Student: The target is deoxyuridine 5'-triphosphate nucleotidohydrolase: MVNLKIKKIDDAAILPECAHEGDAGLDLFSVEEKVIKAGESALIGTGIQMELPPETEAQVRPRSGLALKHSITVLNSPGTIDEGYRGEVKIILINHGKEDFKVEKSMKIAQMVIKPVLKVKVEEVKELSSSDRGTGGFGSTGLKK

The starting minibinder is: QTEEELEAEFDALLEEFQNASMEDADDVLERAIEVLNKLVRLSGDKEKHYRLNFKMAESVATKPGFSGIAFISLDH

Here is the predicted structure of the unmutated complex.
Amino acid sequence: MVNLKIKKIDDAAILPECAHEGDAGLDLFSVEEKVIKAGESALIGTGIQMELPPETEAQVRPRSGLALKHSITVLNSPGTIDEGYRGEVKIILINHGKEDFKVEKSMKIAQMVIKPVLKVKVEEVKELSSSDRGTGGFGSTGLKK
Amino acid sequence: QTEEELEAEFDALLEEFQNASMEDADDVLERAIEVLNKLVRLSGDKEKHYRLNFKMAESVATKPGFSGIAFISLDH
């Protein structure tokens, strides 16, 4: 178990917390109240800064809970927060729906997971070692020949 | 303000964002979002909304050291 250091920079900020026992995700909470009109976007602050443990990153992802009921498209990359980032964690909410969406103070707007980051050197080989699964895992049916 | 003028303003704000200090970057990004929202109101073009948000997400992803912003789409 490692410590995640959090600094609140807004009195309304709520510390990230595990939503359910056994879940990997930590809830992120809005410090703002804002209406996001259909088709529009808004930058929402969480009121927190964090210090990630060494050789980790945070991955921010959608919440399928009460406040966010539809699948969320991460454009271009996962919401990855690098170990060295010390700025406020913020979320751009993009309302692709037909109705206005109200963000309330203390609303759960996302979740994040702390993950280890491995550093690798890429090595080309002519053969791979044997394994119990062989080549029969994901994609074998779609990529044969 | 025309769509063309707003798109040029949006592109200029993304360029400014790329060059901004870490302290200033959030404010510039918020201004870019406001221009994007004006474009959405003016055109109503959903495809343009996706394209411009994608462009903004690429701009954030390519700015060194600026990794604290996640993009979450809502589709009701």
């Amino acid at each position: 178990m490692v410590n995640l250091k959090i600094k609140k920079i807004d009195d309304a900020a709520i510390l990230p917390e595990c939503a359910h026992e056994g879940d990997a995700g930590l809830d992120l909470f809005s410090v703002e109240e804002k209406v996001i009109k259909a088709g529009e976007s808004a930058l929402i602050g969480t009121g927190i800064q964090m210090e990630l443990p060494p050789e980790t990153e945070a991955q921010v992802r959608p919440r399928s809970g009460l406040a966010l009921k539809h699948s969320i498209t991460v454009l271009n990359s996962p919401g990855t927060i690098d170990e060295g980032y010390r700025g406020e964690v913020k979320i751009i909410l993009i309302n692709h729906g037909k109705e206005d969406f109200k963000v309330e103070k203390s609303m759960k707007i996302a979740q994040m997971v702390i993950k280890p980051v491995l550093k690798v050197k890429v090595e080309e080989v002519k053969e791979l070692s044997s394994s119990d699964r062989g080549t029969g895992g994901f994609g074998s049916t779609g990529l044969k020949k | 303000q025309t769509e063309e003028e707003l798109e040029a303003e949006f592109d200029a704000l993304l360029e400014e964002f790329q060059n901004a200090s870490m302290e200033d970057a959030d404010d510039v990004l918020e201004r870019a979002i406001e221009v994007l929202n004006k474009l959405v109101r003016l055109s109503g073009d959903k495809e343009k909304h996706y394209r411009l948000n994608f462009k903004m997400a690429e701009s954030v992803a390519t700015k060194p050291g600026f990794s604290g912003i996640a993009f979450i789409s809502l589709d009701h």

Tutor: All structures and outcomes here come from computation, not experiment.

Student: Is the binder's L29Y mutant predicted to bind more strongly?

Tutor: No, far more weakly. Leu29, in helix 2, rests against target Ile92, whereas the mutant cannot be placed reliably on the target. Tyrosine's ring may be too bulky. The start remains our reference, the best design so far.

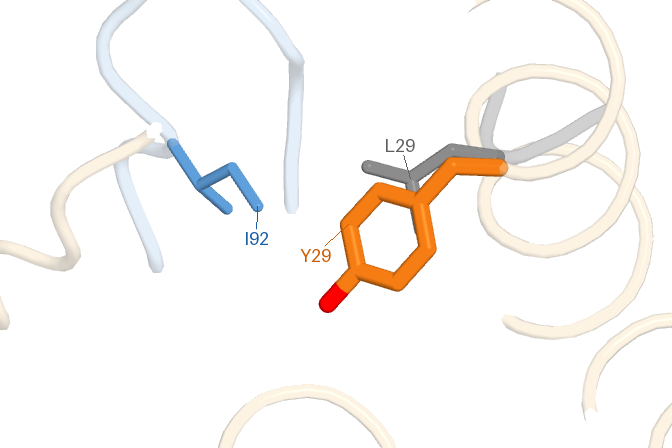
L29Y is shown beside target Ile92, with the old side chain gray, the new orange and the target blue. Dashes in these pictures mark polar contacts in a single prediction; the text goes by what most predictions agree on, which may be fewer bonds.

Student: How would you categorise H49Q, E58Q and A70V together?

Tutor: As affinity-neutral in the prediction, so the reference stays. In the binder's strand, Val70 keeps alanine's backbone hydrogen bonds and contact with target Val60, and adds target Gly79. In helix 3, Gln49 loses histidine's hydrogen bond to target Gly39, while position 58 has no lasting contact either way.

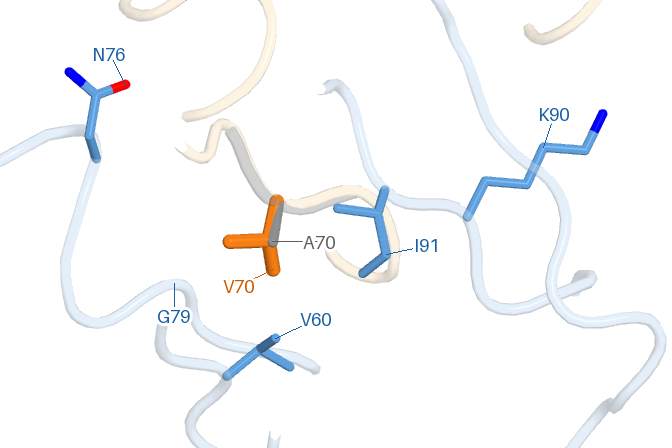
A70V is shown with target Val60, Gly79 and Lys90.

Student: What is your best estimate for E58L, I72V and L74V?

Tutor: They greatly weaken binding, by this estimate, leaving no dependable pose. The binder's Ile72 normally nestles among target Pro62, Ile91, Leu93 and Ala110, and its Leu74 meets target Phe101. Valines may underfill this hydrophobic surface, though E58L could also contribute.

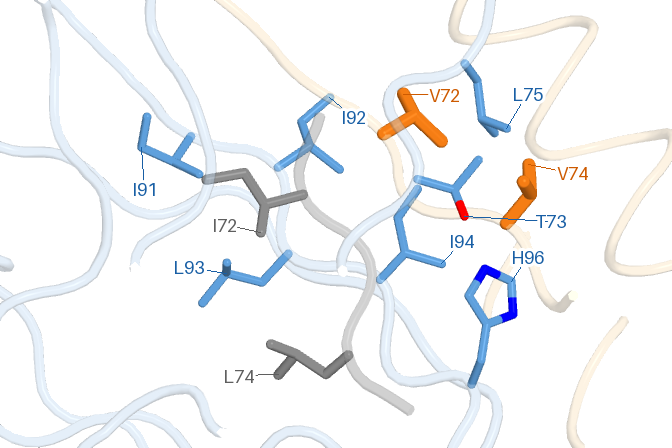
I72V and L74V are laid onto the reference pose near target Ile91, Leu93 and Ile94.

Student: Could you help me understand how A57Y affects recognition?

Tutor: Predicted recognition looks essentially the same. Ala57 in helix 3 only grazes target Asn76, and tyrosine lies against it. Losses elsewhere, including binder Asn53's hydrogen bond to target Ser41, may offset that gain.

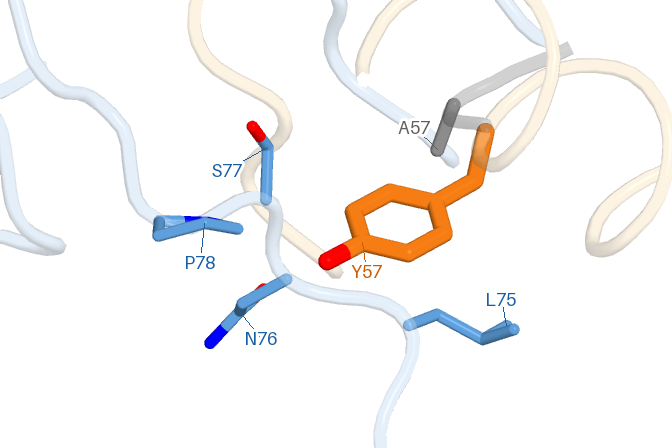
A57Y is shown with target Leu75, Asn76 and Pro78.

Student: Is E58Q alone an upgrade over the reference?

Tutor: No, it's a predicted downgrade. Neither side chain holds a target contact, and the earlier triple mutant containing E58Q is neutral, so the contacts offer no clear explanation.

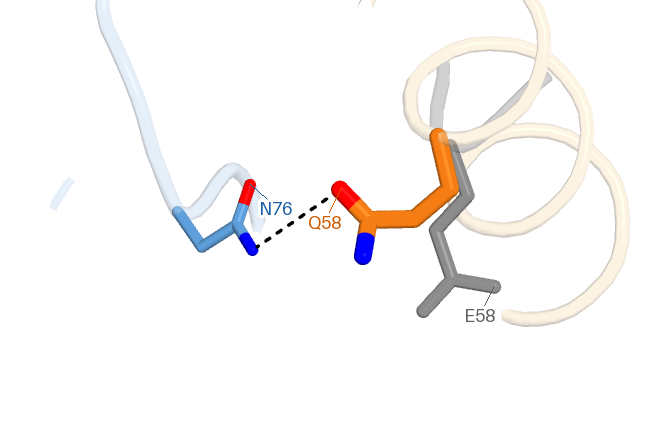
E58Q is shown with target Asn76.

Student: Is the mutant with F54M, F66G and D75F a stronger binder?

Tutor: Yes, it is predicted to be stronger, and becomes the reference. Binder loop residue Asp75 makes a backbone hydrogen bond to target His70, whereas Phe75 spreads over target His70, Ser71, Thr73 and His96. Binder position 54 switches from target Asn76 to Leu75, and binder Gly66 brushes target Tyr85. An aromatic ring plausibly suits those histidines, but no mutation can take sole credit.

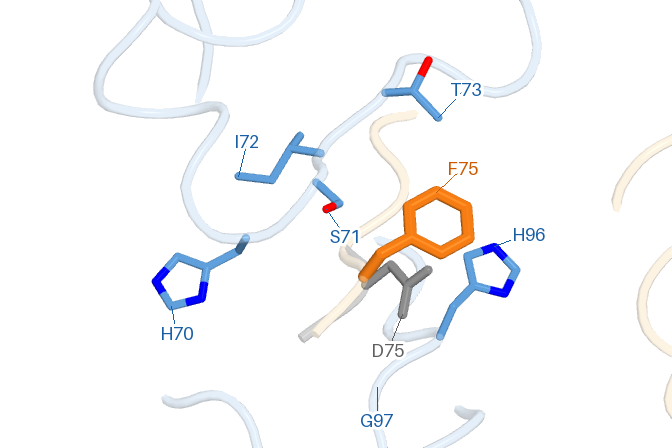
D75F is shown with target His70, Ser71, Thr73 and His96.

Student: Which category fits L29V, G68Y and S73I?

Tutor: Affinity-reducing, as modelled. The binder's shorter Val29 scarcely reaches target Ile92, and its Tyr68 meets target Leu43 but loses glycine's backbone bond to target Lys90. Binder Ile73 leaves target Thr73 for Leu66, Leu93 and Phe101. The pose shifts, suggesting the strand no longer pairs as comfortably.

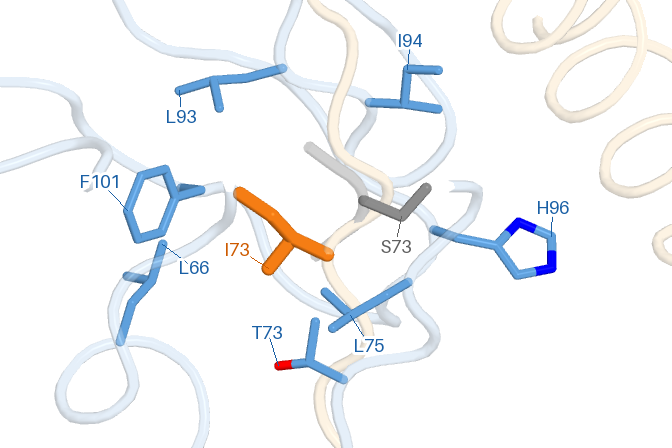
S73I is shown with target Leu66, Thr73, Leu93 and Phe101.

Student: Would you estimate that I33A, S67G and L74F strengthen, weaken or preserve binding?

Tutor: They weaken it greatly, by this estimate. Binder Ile33 covers target Ser41, Ala42, Leu43 and Ile92, while alanine only skims Ser41. Binder Gly67 gains a backbone bond to target Ile81, and the binder's Phe74 reaches further than leucine, to target Ile36 and Asn95. Lost helix packing may outweigh these additions, though the effects aren't separated.

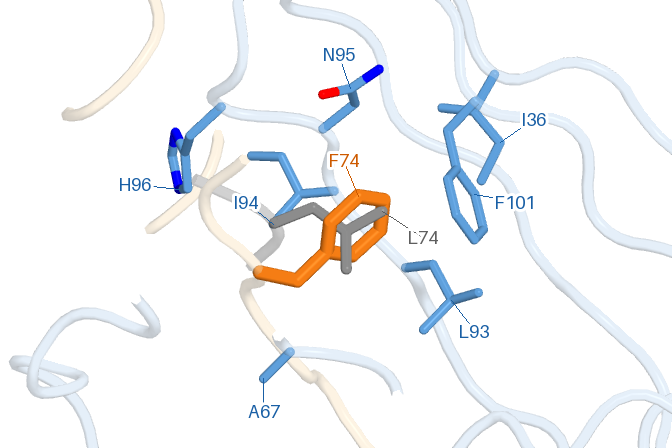
L74F is shown with target Ile36, Leu93, Asn95 and Phe101.

Student: I wonder what S73L does to recognition.

Tutor: It looks essentially unchanged in the prediction. The binder's Ser73 touches target Thr73 and hydrogen-bonds to target His96. Leucine gives up that bond but lies against both residues and target Ile94, perhaps an even trade.

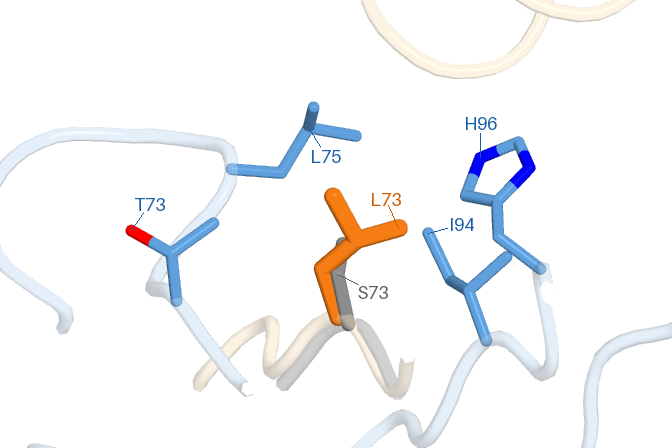
S73L is shown with target Thr73, Ile94 and His96.

Student: Is N37T an upgrade for binding?

Tutor: No, it's a large predicted downgrade. Both side chains touch target Glu40 from helix 2, but only asparagine hydrogen-bonds to the backbone of target Ser41. Threonine is probably too short to reach. Binder Glu30 also loses its salt bridge to target Lys34.

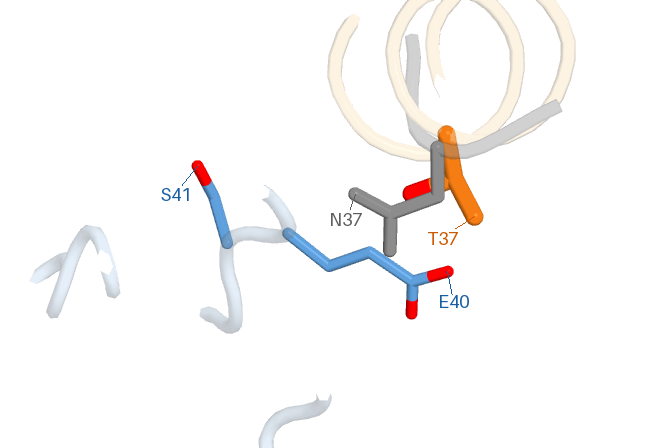
N37T is shown with target Glu40 and Ser41.

Student: Do M54K and F71L make a stronger binder?

Tutor: Yes, stronger as computed, and this mutant becomes the reference. Binder Leu71 keeps phenylalanine's contacts with target Ile92 and Ile94 but lets go of target Leu75. The binder's Lys54 also touches that leucine less than methionine does. These contacts don't explain the gain or reveal which mutation supplies it.

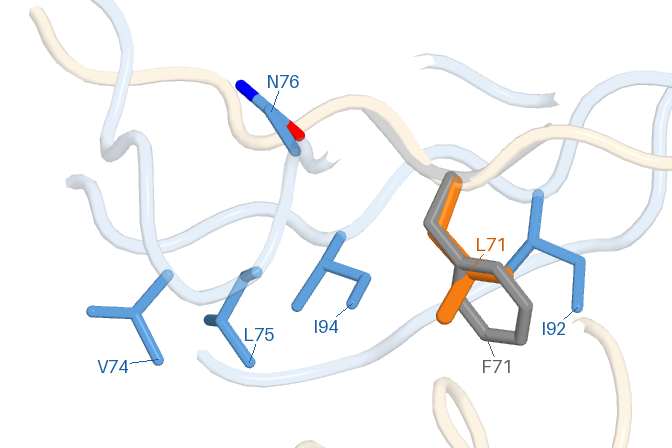
F71L is shown with target Leu75, Ile92 and Ile94.

Student: Is L29M affinity-enhancing, affinity-reducing or affinity-neutral?

Tutor: Affinity-enhancing in the prediction, so it joins the reference. Like leucine, methionine sits against target Ile92, while binder Met56 now meets target Ile94 and binder Ile69 meets target Leu43. A flexible, unbranched hydrophobic chain may settle here more easily than leucine or a rigid tyrosine ring.

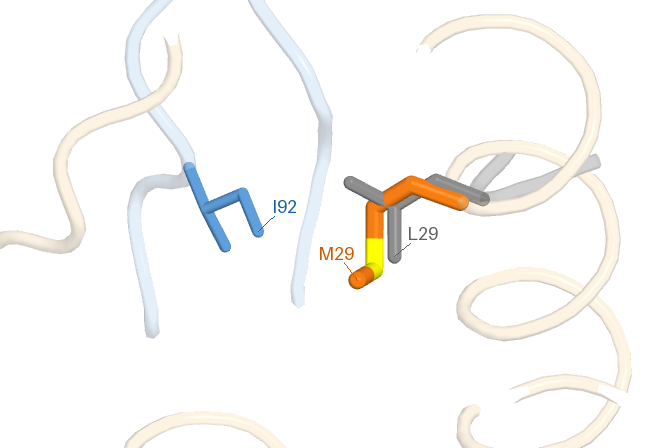
L29M is shown with target Ile92.

Student: What is your best estimate of Y50K's effect on binding?

Tutor: It preserves binding, by this estimate, and the reference stays. Tyr50 in helix 3 only brushes target Val74 and Leu75, and lysine finds no stable partner, so there seems little to lose.

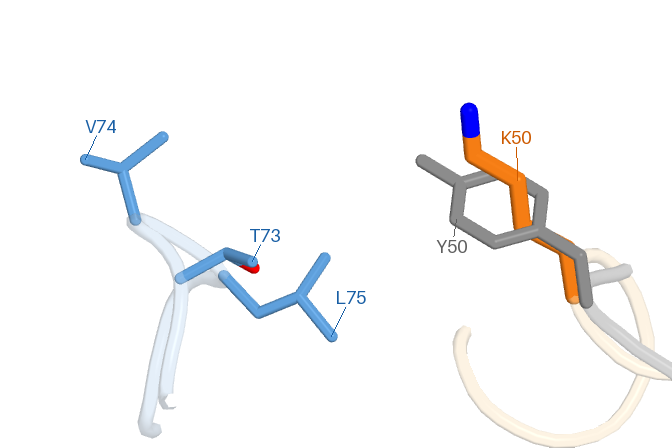
Y50K is shown with target Thr73, Val74 and Leu75.

Student: How does L36N affect recognition of the target?

Tutor: Modelled recognition is about the same. Either side chain just grazes target Ser41 from helix 2, which may be why the change in polarity matters little.

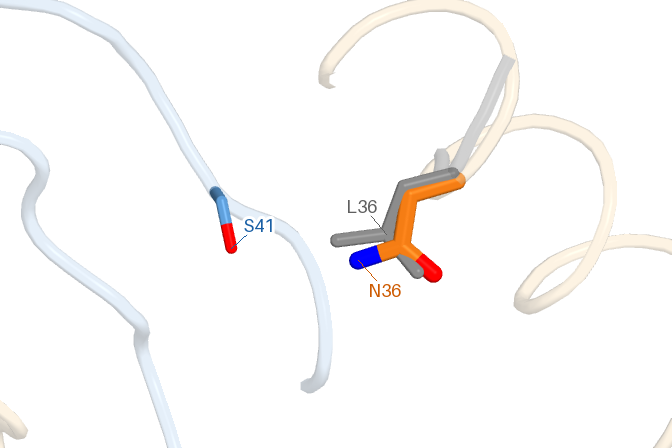
L36N is shown with target Ser41.

Student: Are D26E and L36F together an upgrade?

Tutor: No, they're a large computed downgrade. Binder Glu26 keeps aspartate's salt bridge with target Lys90, and binder Phe36 presses on target Glu40 and Ser41, where leucine hardly reaches. The larger side chains may nudge helix 2 out of place. Elsewhere, binder Met56 loses target Ile92 and binder Ile69 loses target Leu43.

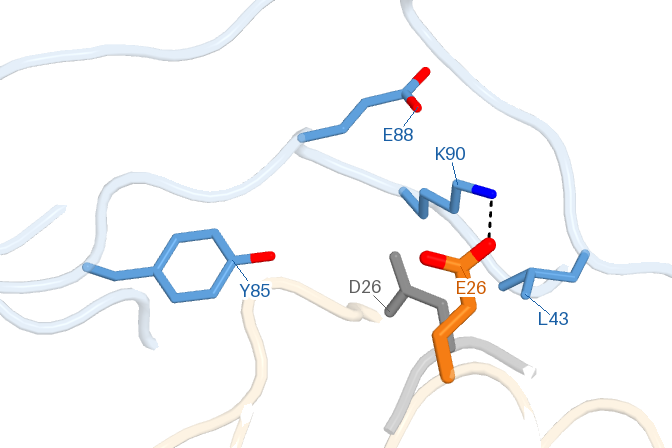
D26E is shown with target Tyr85, Glu88 and Lys90.

Student: Does the mutant with M29E, K54T and E58Y bind more strongly?

Tutor: No, it is expected to be far weaker. Binder Glu29 still meets target Ile92, but a charge against that hydrophobic side chain is probably costly. Binder Lys54 leans on target Leu75 in the current reference, and threonine nearly loses it. Binder position 58 still has no consistent contact. Any of the three could contribute.

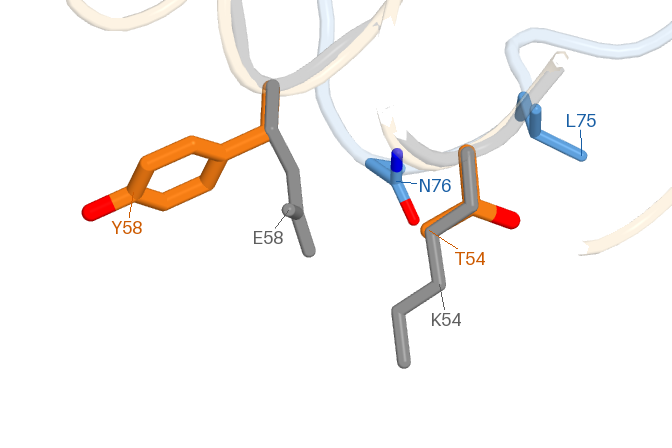
K54T and E58Y are shown with target Leu75 and Asn76.

Student: How would you categorise V40R with R41E?

Tutor: As affinity-reducing in the prediction. In helix 2, Arg40 keeps valine's contact with target Gly39 and adds hydrogen bonds to it and to target Ser41. However, R41E replaces a salt bridge to target Glu40 with neighbouring negative charges, whose repulsion may outweigh those bonds.

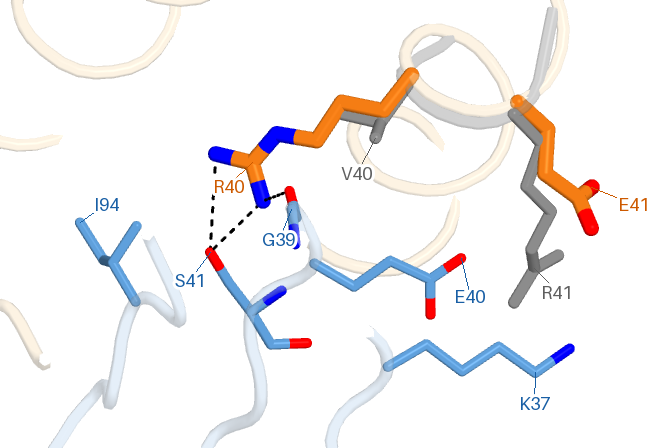
V40R and R41E are shown with target Gly39, Glu40 and Ser41.

Student: Which design is best overall?

Tutor: The one carrying L29M, F54K, F66G, F71L and D75F relative to the start. It is predicted to bind far better, with a confidently modelled interface.

Its sequence is: QTEEELEAEFDALLEEFQNASMEDADDVMERAIEVLNKLVRLSGDKEKHYRLNKKMAESVATKPGGSGIALISLFH

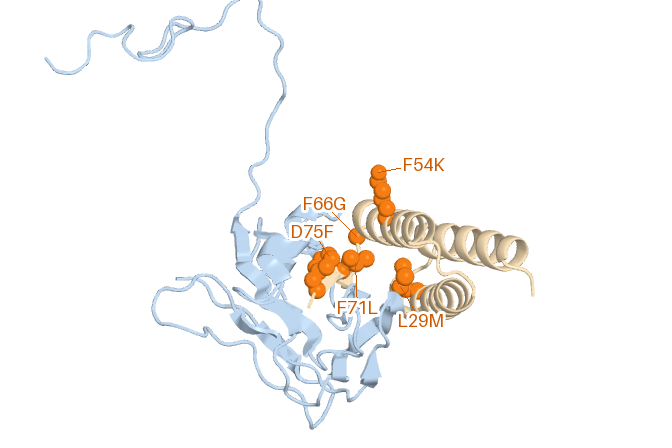
The final complex is shown with the target pale blue, the binder pale orange and side chains differing from the start as orange spheres.

Student: What does this target want from a binder?

Tutor: The predictions favor a binder strand whose backbone pairs with target Lys90, Ile92, Ile94 and His96. Its side chains are mostly hydrophobic: Ile69 and Leu71 cover target Ile92, while the binder's Ile72 and Leu74 fill the surface around target Leu93. Phenylalanine at binder position 75 appears to suit target His70 and His96, although it and Leu71 are each supported only in combination with other mutations.

On the binder's helix 2, they favor flexible Met29 and hydrophobic Ile33 against target Ile92, with binder Asn37 bonding to the backbone of target Ser41. Complementary charges flank these contacts: binder Asp26 faces target Lys90, and binder Arg41 faces target Glu40.

The predictions argue against tyrosine at binder position 29, threonine at 37 and a lone change to glutamine at 58. Less certainly, because the mutations come in groups, they disfavor shrinking 29, 33, 72 or 74, adding bulk at 26, 36 or 68, and placing a negative charge at 29 or 41.